The starting design is an antibody Fv modelled against an archaeal lipoate–protein ligase, possibly just one domain of it. It sits on a largely helical face, with all three heavy-chain CDR loops and the first two light-chain loops making contact.

Target: MDSIVKKQFKVAGGKLLKASFSVDEGKLKDVKITGDFFLYPEEAIEGLILSLNDIEFEESIIEKAVSVYLKDNNAEFVGASPNDVAKLFTQEVEDSK

Starting design: VH: QVQLVQSGAEVKKTGSSVKVSCKASGYTFTGLPIHWVRQAPGQALEWMGHFIPIRDQIKYNDKFKGRVTLTVDRSMSTAYMELSSLRSEDTAMYYCKTSLVVRHYWGQGTMVTVSS VL: DIVMTQSPDSLAVSLGERATINCKSSQSLDWTDYDLSFVTWYQQKPGQPPKLLIYWGTSRASGVPDRFSGSGSGTDFTLTISSLQAEDVAVYYCQNSKNGVLTFGQGTKVEIK

A model of the two together, with the target as the first chain:
Amino acid sequence: MDSIVKKQFKVAGGKLLKASFSVDEGKLKDVKITGDFFLYPEEAIEGLILSLNDIEFEESIIEKAVSVYLKDNNAEFVGASPNDVAKLFTQEVEDSK
Amino acid sequence: QVQLVQSGAEVKKTGSSVKVSCKASGYTFTGLPIHWVRQAPGQALEWMGHFIPIRDQIKYNDKFKGRVTLTVDRSMSTAYMELSSLRSEDTAMYYCKTSLVVRHYWGQGTMVTVSS
Amino acid sequence: DIVMTQSPDSLAVSLGERATINCKSSQSLDWTDYDLSFVTWYQQKPGQPPKLLIYWGTSRASGVPDRFSGSGSGTDFTLTISSLQAEDVAVYYCQNSKNGVLTFGQGTKVEIK
Repeated sequence: MDSIVKKQFKVAGGKLLKASFSVDEGKLKDVKITGDFFLYPEEAIEGLILSLNDIEFEESIIEKAVSVYLKDNNAEFVGASPNDVAKLFTQEVEDSK
Repeated sequence: QVQLVQSGAEVKKTGSSVKVSCKASGYTFTGLPIHWVRQAPGQALEWMGHFIPIRDQIKYNDKFKGRVTLTVDRSMSTAYMELSSLRSEDTAMYYCKTSLVVRHYWGQGTMVTVSS
Repeated sequence: DIVMTQSPDSLAVSLGERATINCKSSQSLDWTDYDLSFVTWYQQKPGQPPKLLIYWGTSRASGVPDRFSGSGSGTDFTLTISSLQAEDVAVYYCQNSKNGVLTFGQGTKVEIK
């Protein structure tokens, strides 16, 4: 059983993205994405999440997967980019205390 | 797990139509495009078109000039491809497919044989 | 539309030897910011649907043996089987996916010499 990781990422310009996921053998599992963004059409979120399962846990791979999904489905983020989503998953959490 | 299960083989006369079904399971049907690809015996794969369920958008390969109609039934998680005005050169294996970045899913194929 | 042209049409290779299949596109398939390509390679055996081998030009799909590799950029792409095995007898297809429209090469039949 892999530990669930929760992260959030404040996009330049104000939007907050959140993710819940696990990593198994270097691959993303159990992906959920929420946050203060607009995905058009909204229904695209399920396919986007599905497209991220089992891909390598690596920033450029995640960004490409998001970009490909949006293009293939004629879908669009407003207030976030594929790169912002990739950083959401792969950013290192800073120790603040 | 993702599966695409197609309807059974068809034998048709020239001039008639065929409608092939593709039932999806193991994922949210509206989340991925459905592509239709055919392959005549001994020939290359040929893309016929796709349906993007989240947009109700369809794109056809112009080669078929309006003989192909793609539809979906969301309640049944099923895609359909209808090819009209059949010719003998339409004899082929017809596939539905969808894909995730690292995984591609193909139906098992539907053989359509067109004869006079 | 983007045309994909494979060469050769057929290829006979001795067991354990290298097989090389080329694919040329009518437009660049580069994803330049990522050093990847909108090229997919499939293996197809008789009576079966195509099986994914390589995605994004160079990335090996899960369960695909290390002897399979993809390379190339721009308009010129290559699938290499470093040491041909009996089970590799099949037809191989390249595919463009750059704009959501699928176009396939005509296929390369690989046989044992």

Numbering runs sequentially along each chain, without an antibody numbering scheme. None of these binders has been made or tested, so every structure and binding effect is a prediction. Each mutant is built on and compared with the baseline, the best design so far.

Problem: Assume heavy-chain V102→Y + light-chain W56→I are introduced. Is binding predicted to drop?

Solution: No, it is predicted to stay about level, and the baseline stands. In CDR-H3, tyrosine keeps the contact with target I55 and trades packing on D54 for a hydrogen bond to the N53 backbone. In CDR-L2, isoleucine keeps target K64 and exchanges I61 and A65 for V68. Gains and losses may cancel.

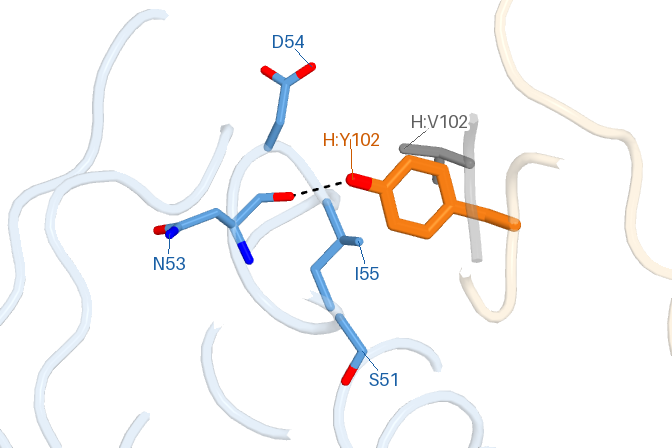
Heavy-chain V102→Y near target N53, D54 and I55, with the old side chain gray, the new one orange and target residues blue. The close-ups each come from a single predicted structure, whose polar contacts are dashed; the discussion ignores those that don't recur across predictions.

Problem: Does heavy-chain L100→A improve predicted affinity?

Solution: Yes, greatly, and this becomes the baseline. Alanine in CDR-H3 still touches target L50 and S51, while neighbouring heavy-chain V101 gains target S51, V68 and Y69. Removing bulk probably lets the loop settle closer to the helices.

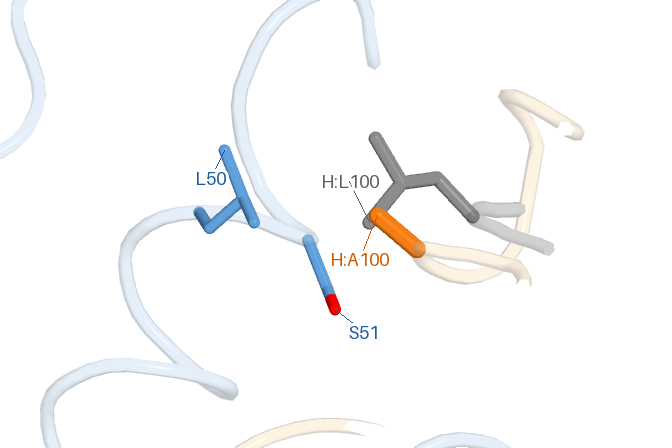
Heavy-chain L100→A beside target L50 and S51.

Problem: Say whether heavy-chain I54→M hurts or helps binding.

Solution: It is predicted to help, and is carried forward. In the baseline, this CDR-H2 isoleucine rests against target P41 and A44. Methionine keeps both and adds E43 and N73, perhaps because its longer, unbranched chain follows the surface more easily.

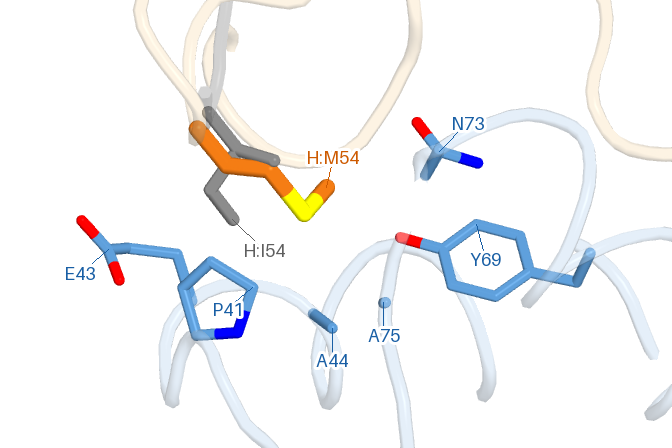
Heavy-chain I54→M among target P41, E43, A44 and N73.

Problem: How does binding shift, if at all, with heavy-chain R55→G?

Solution: Predicted binding falls sharply, so arginine stays. It lies against target P41 and N74 and hydrogen-bonds to the N74 backbone. Glycine holds no lasting contact, and small gains elsewhere apparently cannot replace this CDR-H2 anchor.

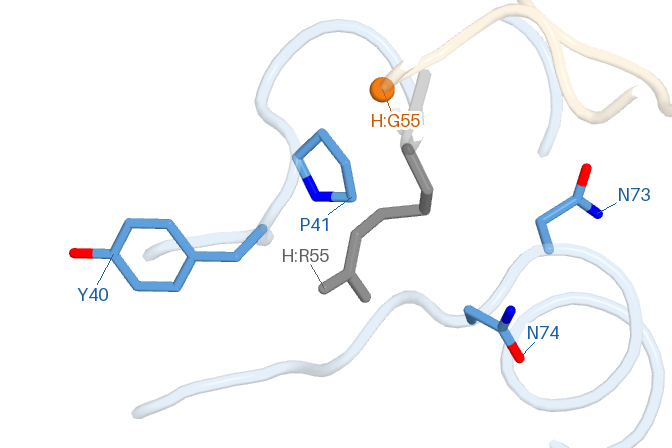
Heavy-chain R55→G near target P41 and N74.

Problem: Suppose we make heavy-chain V101→I. Should we expect weaker binding?

Solution: Yes, much weaker in the prediction, and valine is kept. It nestles among target S51, A65, V68 and Y69. Isoleucine gains I55 but loses Y69, and light-chain W56 comes off target V68. The niche seems too tight for even one more carbon.

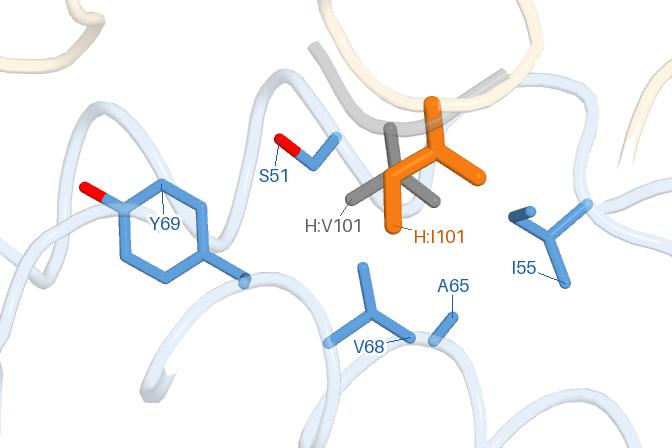
Heavy-chain V101→I among target S51, I55, A65, V68 and Y69.

Problem: Can you tell whether heavy-chain Y27→R improves affinity?

Solution: Computed affinity drops steeply, so the mutation is discarded. This CDR-H1 tyrosine covers target L50, whereas arginine forms a salt bridge with E46. Although heavy-chain T28 picks up the leucine, a charge pair competing with water is probably a poor exchange for the aromatic packing.

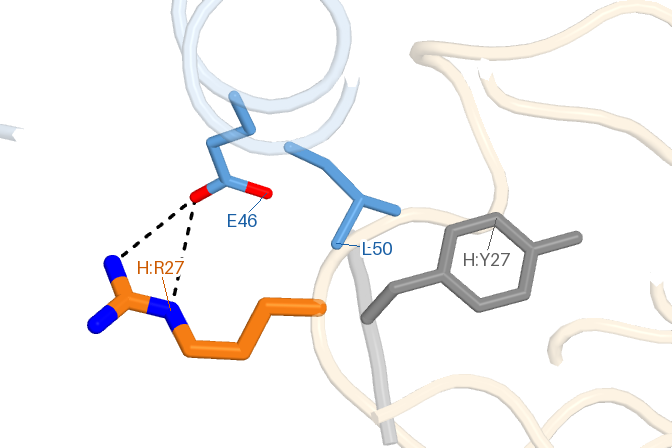
Heavy-chain Y27→R near target E46 and L50.

Problem: Does heavy-chain G31→A + P33→A hurt or help?

Solution: It helps predicted binding, and both enter the baseline. In CDR-H1, position 31 keeps its backbone hydrogen bond to target Y69. Proline only grazes target D72 and N73, while alanine, which has the backbone NH that proline lacks, hydrogen-bonds to N73 through its main chain. Heavy-chain L32 also gains target Y69. The new bond is a plausible contributor, but neither mutation is tested alone.

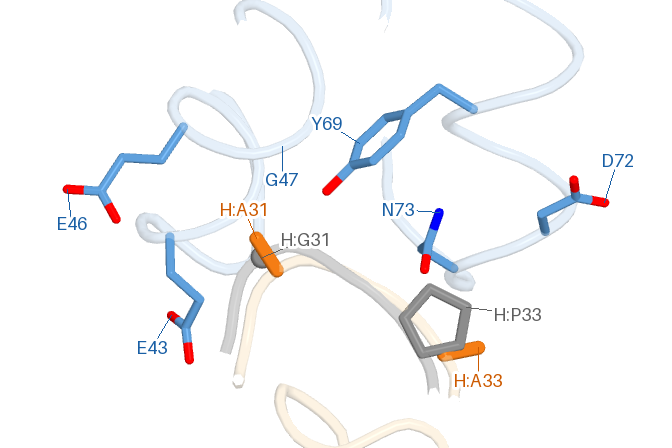
Heavy-chain G31→A + P33→A near target Y69, D72 and N73.

Problem: Which way, if any, does light-chain F38→Y move binding?

Solution: Predicted binding hardly moves, and phenylalanine remains. This CDR-L1 ring only brushes target K71, and tyrosine makes no persistent contact, so the added hydroxyl seems to have little to offer.

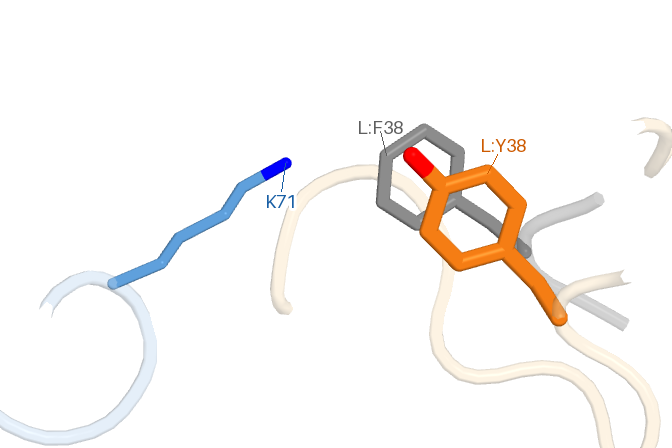
Light-chain F38→Y near target K71.

Problem: Assume heavy-chain A31→R + light-chain Y34→E. Is binding expected to fall?

Solution: Yes, it is predicted to fall, and neither is kept. Arginine retains the backbone bond to target Y69 and adds packing on E43, E46 and G47, a bond to the E43 backbone and a salt bridge with E46. However, heavy-chain Y27, T28 and M54 each lose a contact. In CDR-L1, glutamate gives up tyrosine's packing on target E63 and K64 and its hydrogen bond to S67. Either mutation could be responsible.

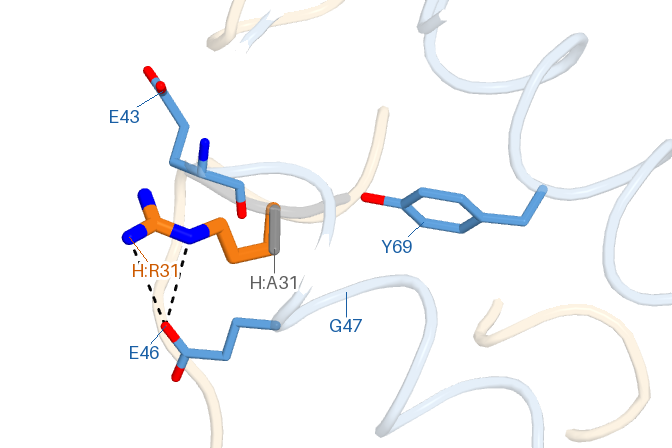
Heavy-chain A31→R near target E43, E46, G47 and Y69.

Problem: Would heavy-chain V101→I + light-chain Y34→L raise affinity?

Solution: No, modelled affinity drops, and the baseline holds. Isoleucine loses target A65 and Y69. Leucine touches target S60 and K64 but lacks tyrosine's contact with E63 and bond to S67. The earlier result for isoleucine alone makes it the likelier cause.

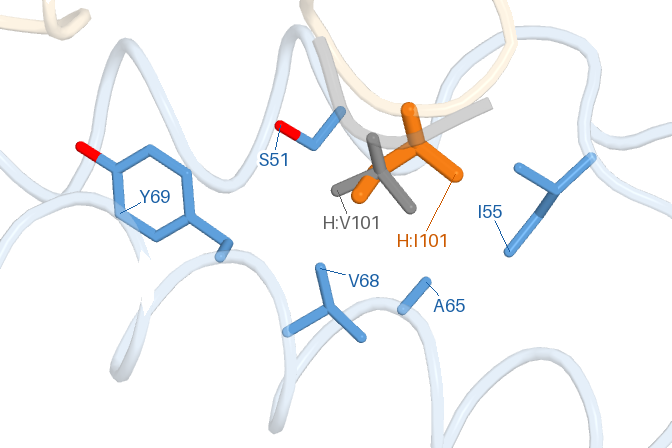
Heavy-chain V101→I beside target S51, A65, V68 and Y69.

Problem: Say whether light-chain Y34→W hurts or helps.

Solution: Neither, by prediction, so tyrosine stays. Tryptophan keeps target E63 and K64 and adds S60, but loses the hydrogen bond to S67. That bond appears dispensable, at least when a broad ring covers the patch.

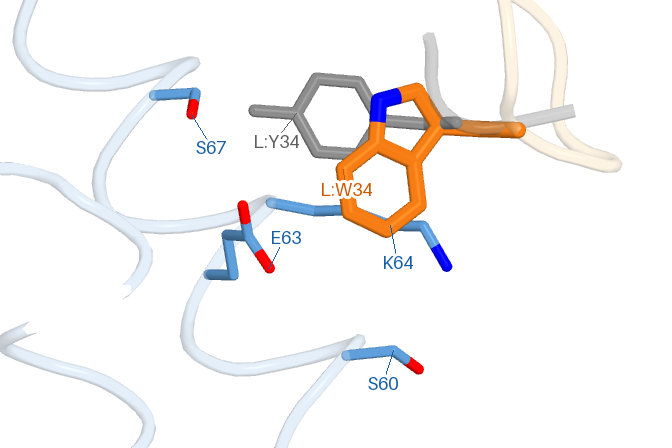
Light-chain Y34→W near target S60, E63, K64 and S67.

Problem: What happens to binding with heavy-chain R103→I?

Solution: It is predicted to shift downward, and arginine is retained. From CDR-H3, arginine forms a salt bridge with target D54 and a hydrogen bond to the L50 backbone. Isoleucine's hydrocarbon side chain can do neither and merely skims L50, which likely explains the loss.

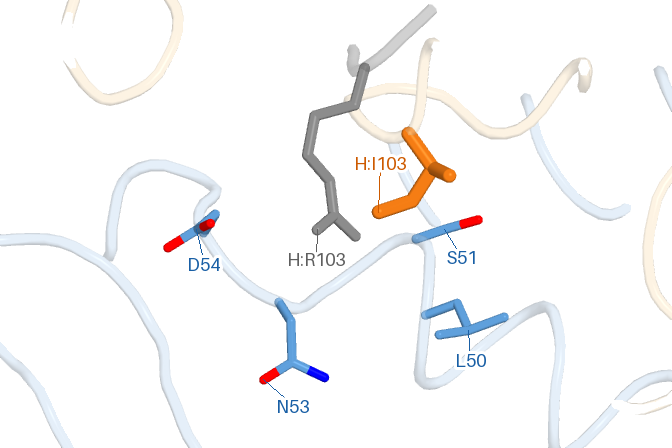
Heavy-chain R103→I near target L50 and D54.

Problem: Suppose we introduce heavy-chain T30→V + light-chain L29→V. Is binding predicted to drop?

Solution: No, it is predicted to rise, and both are carried forward. Swapping threonine's hydroxyl for a methyl turns a glancing CDR-H1 contact with target E43 into packing. Light-chain position 29 has no stable contact either way, yet nearby light-chain W31 gains target S67 and K71, and light-chain D35 forms a backbone bond to target K64. CDR-L1 may be repositioned, but the credit cannot be divided.

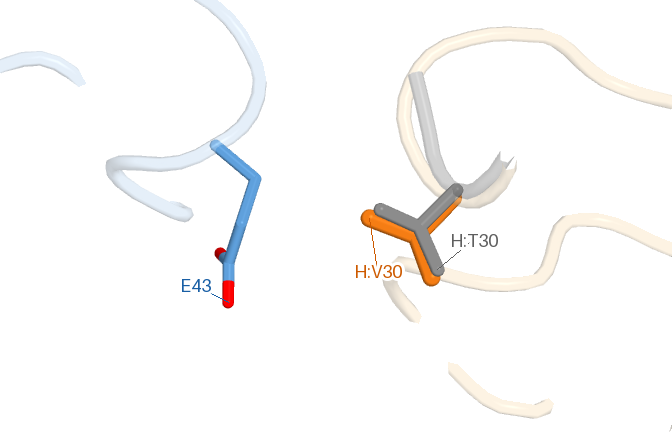
Heavy-chain T30→V beside target E43.

Problem: Does heavy-chain L32→W improve affinity?

Solution: No, predicted affinity declines, and leucine stays. Tryptophan keeps leucine's contact with target Y69, reaches L50 and hydrogen-bonds to S51. Meanwhile heavy-chain Y27 and A100 both lose target L50, suggesting that the large ring displaces useful neighbours.

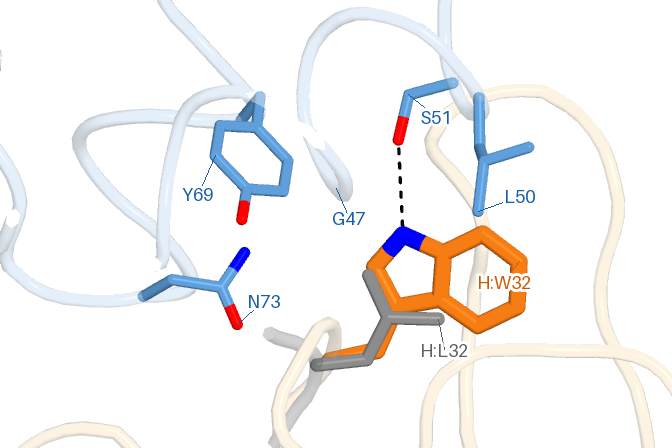
Heavy-chain L32→W among target L50, S51 and Y69.

Problem: Is heavy-chain V101→M + light-chain Y34→S a help or a hindrance?

Solution: It is predicted to hurt badly, and both are dropped. Methionine touches the same target residues as valine, but heavy-chain L32 loses target Y69 and heavy-chain A100 loses target S51. Serine reaches only target K64, giving up tyrosine's hold on E63 and S67. Crowding at 101, the missing ring, or both could be responsible.

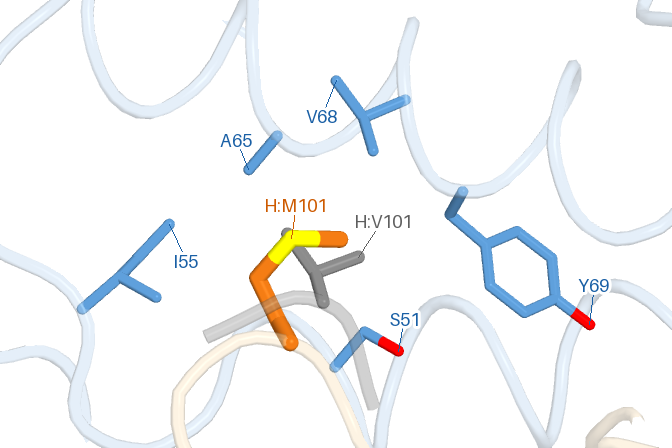
Heavy-chain V101→M among target S51, A65, V68 and Y69.

Problem: How does binding respond to heavy-chain L32→E?

Solution: It drops sharply in the prediction, leaving the baseline unchanged. Leucine's packing against target Y69 gives way to faint contacts with G47, S51, Y69 and N73. A carboxylate probably pays to shed water here, with no positive partner among those residues.

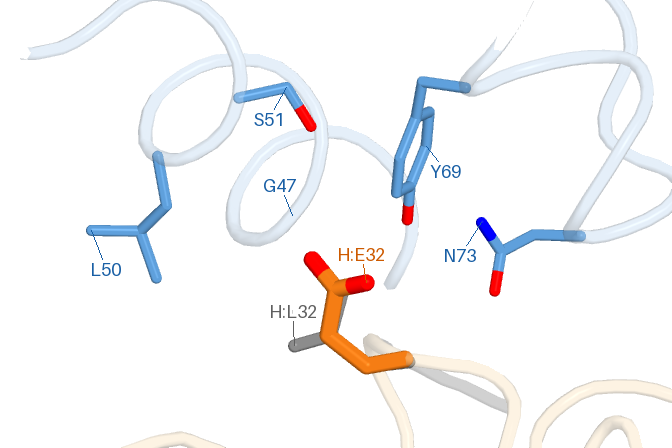
Heavy-chain L32→E among target G47, S51, Y69 and N73.

Problem: Assume heavy-chain A31→I. Is binding predicted to weaken?

Solution: No, it is predicted to hold about steady, and alanine remains. Isoleucine keeps the contact with target E46 and the backbone bond to Y69, adding E43 and G47. The position seems to tolerate extra bulk without profiting from it.

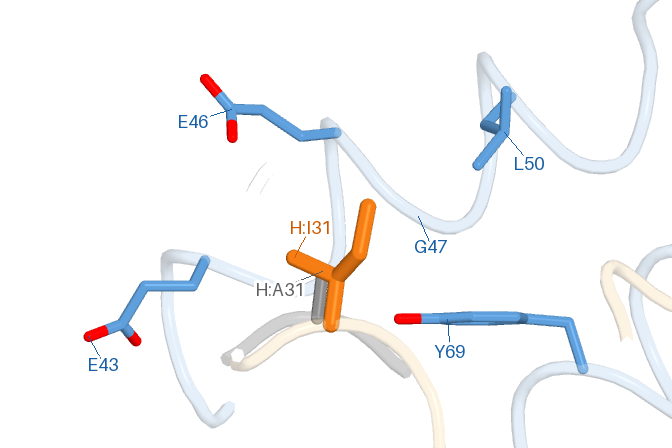
Heavy-chain A31→I near target E43, E46, G47 and Y69.

The best design overall carries heavy-chain T30→V + G31→A + P33→A + I54→M + L100→A and light-chain L29→V. It is predicted to bind far better than the start, and its interface is modelled with confidence.

Final design: VH: QVQLVQSGAEVKKTGSSVKVSCKASGYTFVALAIHWVRQAPGQALEWMGHFIPMRDQIKYNDKFKGRVTLTVDRSMSTAYMELSSLRSEDTAMYYCKTSAVVRHYWGQGTMVTVSS VL: DIVMTQSPDSLAVSLGERATINCKSSQSVDWTDYDLSFVTWYQQKPGQPPKLLIYWGTSRASGVPDRFSGSGSGTDFTLTISSLQAEDVAVYYCQNSKNGVLTFGQGTKVEIK

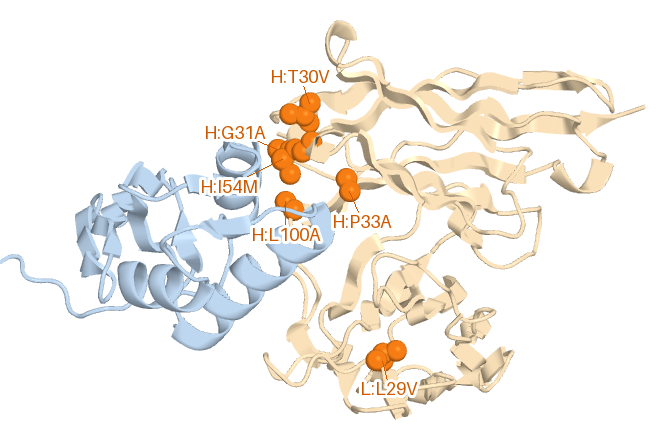
The whole final complex, with the target pale blue, the binder pale orange and side chains that differ from the start as orange spheres.

What does this target want? The predictions favor a close, modestly sized hydrophobic centre: heavy-chain A100 against target L50 and S51, heavy-chain V101 among target S51, A65, V68 and Y69, and heavy-chain L32 on target Y69. Around it, they favor aromatic heavy-chain Y27 over target L50 and flexible heavy-chain M54 across target P41, E43, A44 and N73. Two heavy-chain arginines supply polar anchors, R55 at the backbone of target N74 and R103 at target D54.

Heavy-chain V30, A31 and A33 and light-chain V29 are favored too, though only as members of pairs, with heavy-chain 31 and 33 bonding through their backbones to target Y69 and N73. At light-chain 34, either tyrosine or tryptophan suits the patch around target E63.

The predictions argue against enlarging heavy-chain 100 or 101, putting a bulky ring or an acid at heavy-chain 32, or removing either arginine anchor. They also discourage giving up hydrophobic packing for a salt bridge to target E46. Added contacts seem to pay best when the neighbouring residues keep theirs.